Side-chain chemistry at the interface of a minibinder and a tail protein

A binder to this site on the tail protein must cover hydrophobic side chains while satisfying the polar and charged groups beside them. The target's strands place isoleucine and leucine among asparagines and a glutamine, and its loops add an arginine and a glutamate, both costly to strip of water without a partner. Every structure and binding outcome described here is computed rather than measured.

The target sequence is: MEGEGIMAIEQIPLRAVPAQTVQVTLAGQPVTLYLRQLGGRQYLSASWAGQVLCDTVLMVNRSAILRVPYTGFIGDIAVNDTQGDEAPDYTGWGSRWQLLFNSEA

The 64-residue starting binder is: DLNKEFPKFSKKEQKKLIKIYGKKLLNINFSEKEIDKGFKRVEKEGKKLSLSNALMKAVMAGND

Predicted starting complex, target first:
Amino acid sequence: MEGEGIMAIEQIPLRAVPAQTVQVTLAGQPVTLYLRQLGGRQYLSASWAGQVLCDTVLMVNRSAILRVPYTGFIGDIAVNDTQGDEAPDYTGWGSRWQLLFNSEA
Amino acid sequence: DLNKEFPKFSKKEQKKLIKIYGKKLLNINFSEKEIDKGFKRVEKEGKKLSLSNALMKAVMAGND
Repeated sequence: MEGEGIMAIEQIPLRAVPAQTVQVTLAGQPVTLYLRQLGGRQYLSASWAGQVLCDTVLMVNRSAILRVPYTGFIGDIAVNDTQGDEAPDYTGWGSRWQLLFNSEA
Repeated sequence: DLNKEFPKFSKKEQKKLIKIYGKKLLNINFSEKEIDKGFKRVEKEGKKLSLSNALMKAVMAGND
């Protein structure tokens, strides 16, 4: 039971594969995420309601990825390295690296 | 509801909660500096003071 008072933070489930498309509902908002690895780096594209939230953004550790206040999208996404301060590699999705959503962001 | 009650705790209690949940949920042993920067980011960005915001801004302060 992960603290009731922090339900605003969610871990987005990812598979440890080089590329994936994830359909997830975040704070009632159906979002499509596309993650792919190029040159050892993970990149994120995200869309919501037919609108591009981000397109091929380099995923770095502990930095807000979307930062799109003009879109009406509520919240933001960030990567957390549970073992250090490194950018994510696909083999560590769901283990070493978490993709986190904060609906109060 | 811990998010709702978070602003009512003393600063000492707030920092303790950030350390506890940072370790439990994120496997982060936050430094005092990271926690302080997180509080500053919450204030600077005009966000409500909740455990989730304080926690995630502390996470992001490690990237400052």

Binder L25 and L26 hydrogen-bond through the backbone to target Q98 and N80, while the binder's fourth helix lies across target I9, L100, N102 and R62. Each design modifies the current lead, initially this sequence. Residues belong to the binder unless marked as the target's.

The first design, S50D/N53H, replaces a loop serine hydrogen-bonded to target E104 and a fourth-helix asparagine bonded to target N102 and the E104 backbone. It ranks far lower, and no reliable complex is predicted. Aspartate may repel the glutamate and histidine may fit poorly, but their effects cannot be separated.

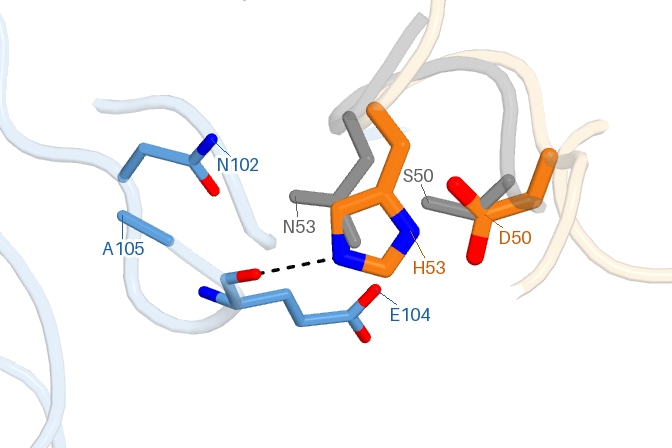
S50D/N53H near target N102, E104 and A105, with old side chains gray, new ones orange and target residues blue. Only one of the repeated predictions is pictured each time, with dashes for its possible hydrogen bonds; some don't hold up in repeat predictions, and the text doesn't count them.

D1S changes the N-terminal residue, which grazes target E4 and G5. The design ranks higher and becomes the current lead. Serine makes the same marginal contacts, so these do not explain the gain, although removing a negative charge near target E4 may help.

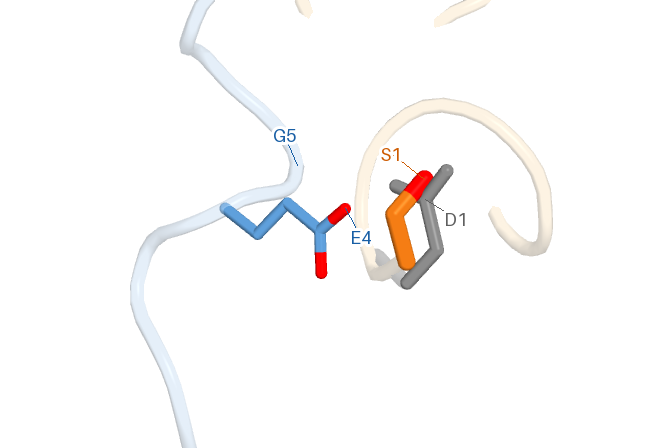
D1S beside target E4 and G5.

L26Y/N63Q alters a second-helix leucine touching target N80 and L100, and a fourth-helix asparagine that bonds to the target N61 backbone and touches R62. A much weaker binder is expected. Its placement is uncertain, perhaps because one or both larger side chains crowd the interface.

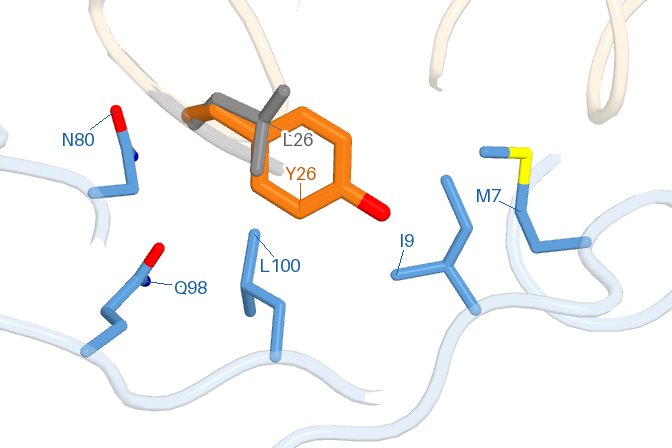
L26Y with target M7, I9, N80, Q98 and L100.

L55F enlarges a fourth-helix residue that scarcely reaches target I9. It ranks lower. The ring rests on target M7 and I9, and S52 gains contact with target A8, but the backbone hydrogen bonds of L25 and L26 disappear. The added bulk seems to buy local packing at their expense.

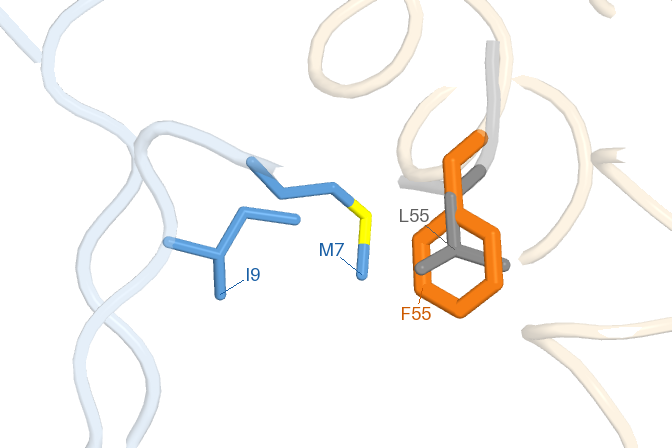
L55F beside target M7 and I9.

I28V shortens a loop residue lying against target R62. The design ranks far lower and has no dependable binding geometry. The missing carbon may support either that contact or the shape of the binder's loop.

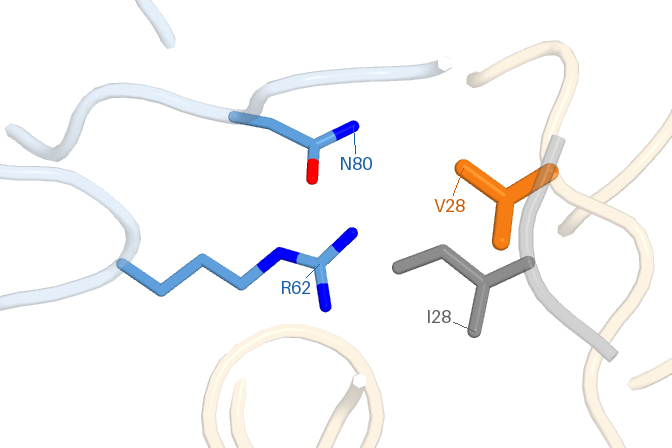
I28V near target R62 and N80.

S50T/M60L changes the serine bonded to target E104 and a fourth-helix methionine touching target A64. The result is expected to be a weaker binder. Its position on the target is unresolved, leaving no contacts to explain why this conservative pair loses ground.

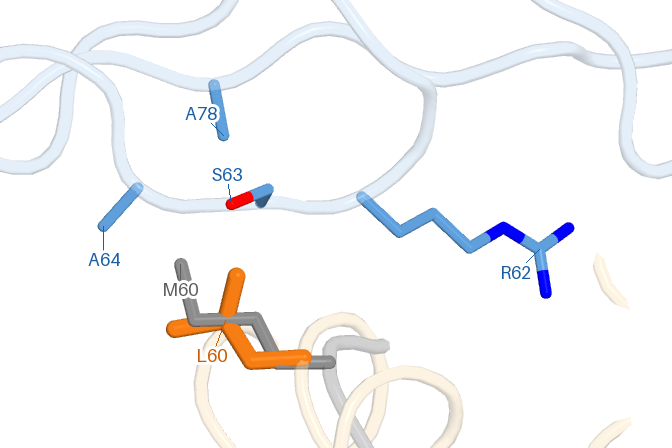
M60L with target R62, S63, A64 and A78.

S1D/M56F restores the aspartate near target E4 and replaces the fourth-helix methionine nestled among target I9, L100 and N102. It ranks far lower, with no well-defined complex. The reversion undoes an earlier gain, and a rigid ring may also fit badly where flexible methionine lay.

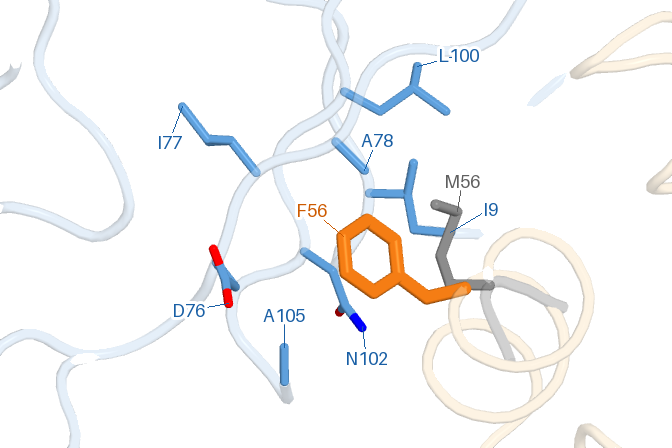
M56F amid target residues including I9, A78, L100 and N102.

K19R/M60I pairs a second-helix position lacking persistent target contact with the methionine on target A64. This design is expected to be a stronger binder, and both substitutions are carried forward. R19 stays off the interface and I60 keeps the alanine contact, while target R62 gains a salt bridge from E34 and backbone hydrogen bonds from A58 and V59. Better engagement of that arginine is a plausible cause, though neither substitution can be credited alone.

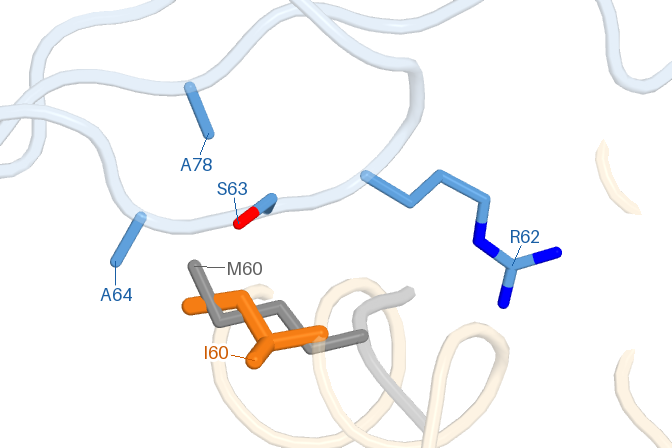
M60I with target R62, S63, A64 and A78.

E34D/N53R shortens the third-helix glutamate paired with target R62 and replaces the asparagine bonded to target N102 and E104. It ranks far lower and cannot be placed reliably. Aspartate may fall short of its partner, or arginine may be too long to reproduce the asparagine's bonds.

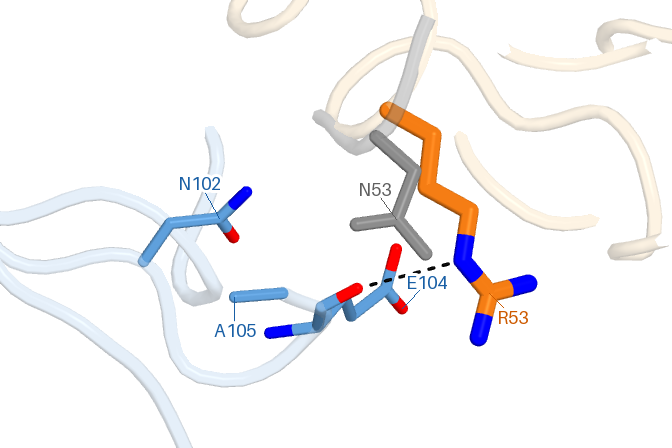
N53R near target N102, E104 and A105.

S52P replaces a fourth-helix serine that touches target A8 and I9 and bonds to the former's backbone. The design is expected to be a much weaker binder, and no convincing complex emerges. Proline has neither a hydroxyl nor a backbone NH, and its ring may distort this close approach.

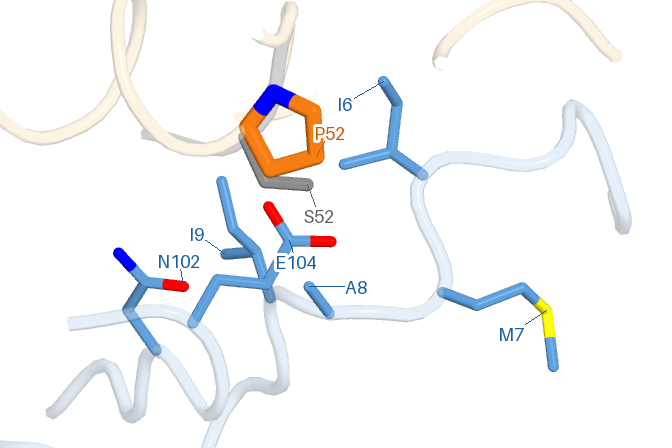
S52P among target residues including I6, A8 and I9.

S50T/V59L revisits the serine bonded to target E104 and lengthens a fourth-helix valine on target R62. It ranks far higher and becomes the current lead. T50 keeps the hydrogen bond and adds packing against the glutamate, while L59 retains the arginine contacts and, along with L26, packs against target N80. This closer fit apparently outweighs losing the K48 salt bridge to target E104 and the A58 hydrogen bond, although each substitution's share is unknown.

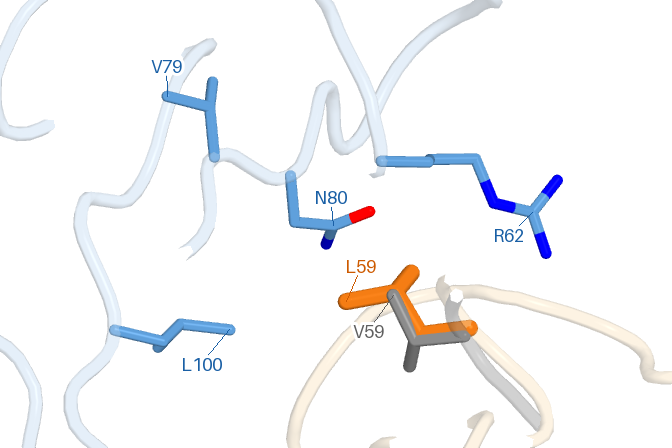
V59L with target R62, V79, N80 and L100.

E34A/A58L removes the carboxylate paired with target R62 and enlarges a fourth-helix alanine that brushes the same arginine. A much weaker binder is expected. Neither new residue holds a target contact, L26 stops packing against target N80, and K47 releases target A105. The lost salt bridge probably contributes, and leucine's bulk may too.

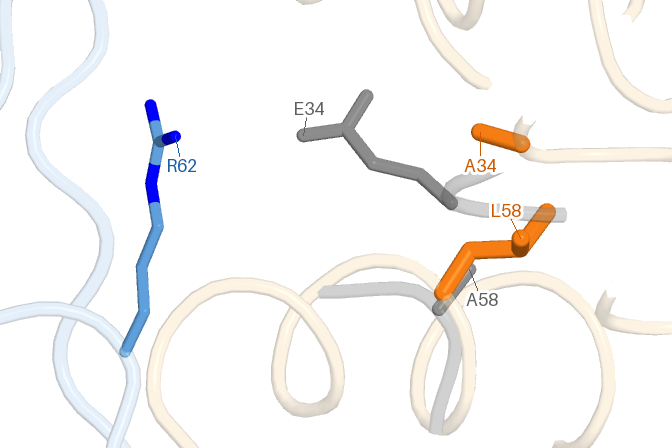
E34A/A58L beside target R62.

I28N/M56N puts amides at the loop position skimming target R62 and N80 and at the methionine covering target I9, L100 and N102. The design ranks far lower. N28 only grazes the arginine, and N56 touches only target N102. The E34 salt bridge, one N53 hydrogen bond and the packing of L26 against target N80 also go. Short polar side chains probably cannot replace the hydrophobic packing at one or both sites.

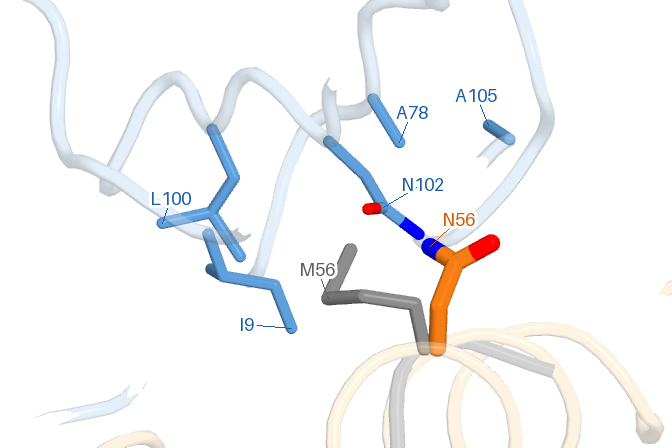
M56N with target I9, A78, L100, N102 and A105.

N27G/L59M changes a loop asparagine bonded to the target T82 backbone and the leucine on target R62 and N80. It ranks about level with the current lead, which is retained. Glycine hardly reaches the threonine, and methionine keeps both packing partners without the backbone bond. The E34 salt bridge and some L26 packing are lost, perhaps offset as K4 pairs with target E104 and I28 settles against target R62.

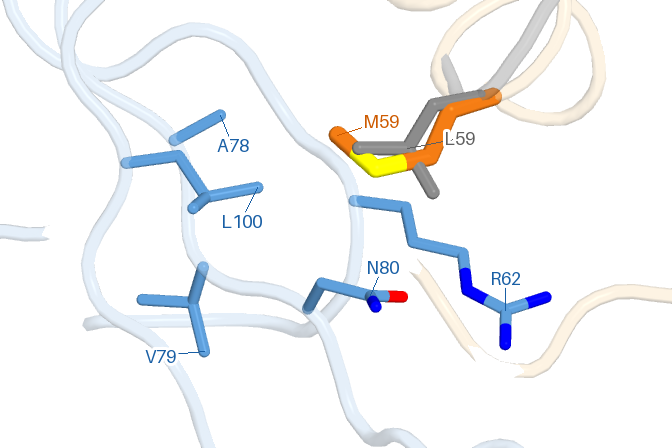
L59M with target R62, A78, V79, N80 and L100.

S52A removes the hydroxyl from a serine that now simply rests against target A8 and I9. Predicted binding is essentially unchanged, and the current lead stands. Alanine keeps only target I9, which L55 no longer touches, yet the hydroxyl appears dispensable.

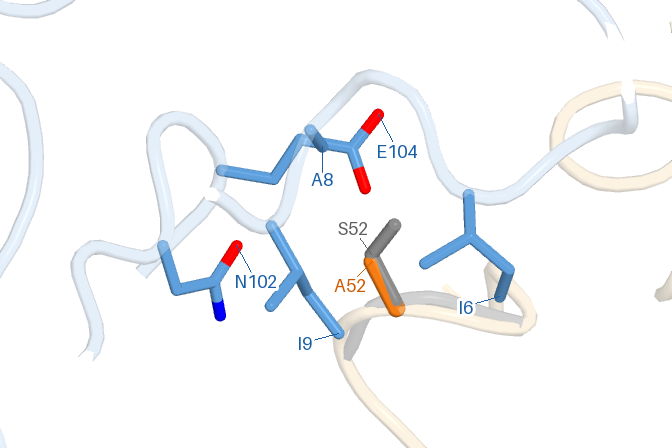
S52A among target residues including I6, A8 and I9.

S52W places an indole at the same position beside target A8 and I9. It ranks lower. Tryptophan keeps both contacts, reaches target G5 and I6, and bonds to the glycine's backbone, but Y21 loses target I6 and L55 loses target I9. The large ring probably gains its contacts by displacing its neighbours.

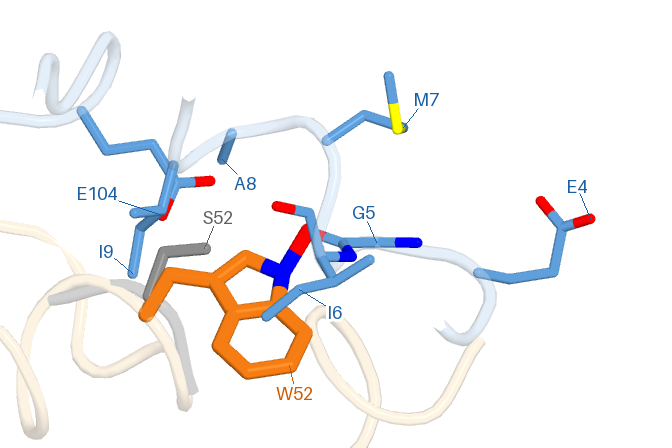
S52W among target residues including G5, I6, A8 and I9.

N27K/I60L replaces the asparagine bonded to target T82 and the isoleucine now lying on target R62 and S63. The ranking is about the same, so neither substitution is kept. Lysine touches the threonine without a hydrogen bond, and leucine adds target A64. That addition may balance lost L26 packing and the lost bond from K47 to target A105.

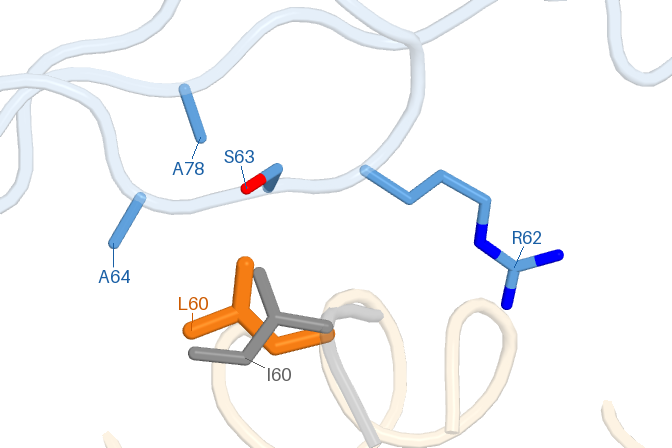
I60L with target R62, S63, A64 and A78.

The best design overall carries D1S/K19R/S50T/V59L/M60I. Its interface is confidently predicted, and it is expected to be a much stronger binder than the starting design.

Its sequence is: SLNKEFPKFSKKEQKKLIRIYGKKLLNINFSEKEIDKGFKRVEKEGKKLTLSNALMKALIAGND

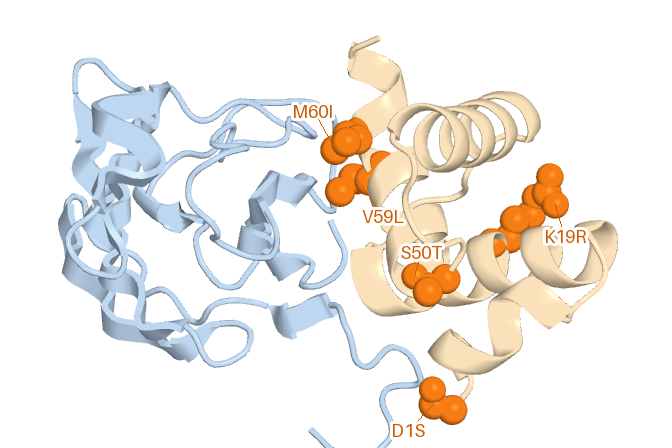
The final complex, with the target pale blue, the binder pale orange and side chains that differ from the start as orange spheres.

The predictions favor an interface carried by the fourth helix, with aliphatic side chains of moderate size: methionine at 56 over target I9 and L100, leucine or possibly methionine at 59 against target R62 and N80, and isoleucine or, depending on context, leucine at 60. Position 52 suits a small serine or alanine. Around these, the favored designs keep I28, the backbone bonds of L25 and L26, N53 against target N102 and E104, a hydroxyl at 50 for target E104, and E34 opposite target R62. Serine is preferred to aspartate at the N-terminus, while position 27 appears tolerant.

The predictions disfavor proline or tryptophan at 52, phenylalanine at 55 and valine at 28. Paired substitutions also caution, less directly, against aromatic rings at 26 or 56, a polar residue at 56, an acid at 50 and larger residues at 53. Extra contacts are of little predicted value here when the bulk that makes them disturbs the rest of the interface.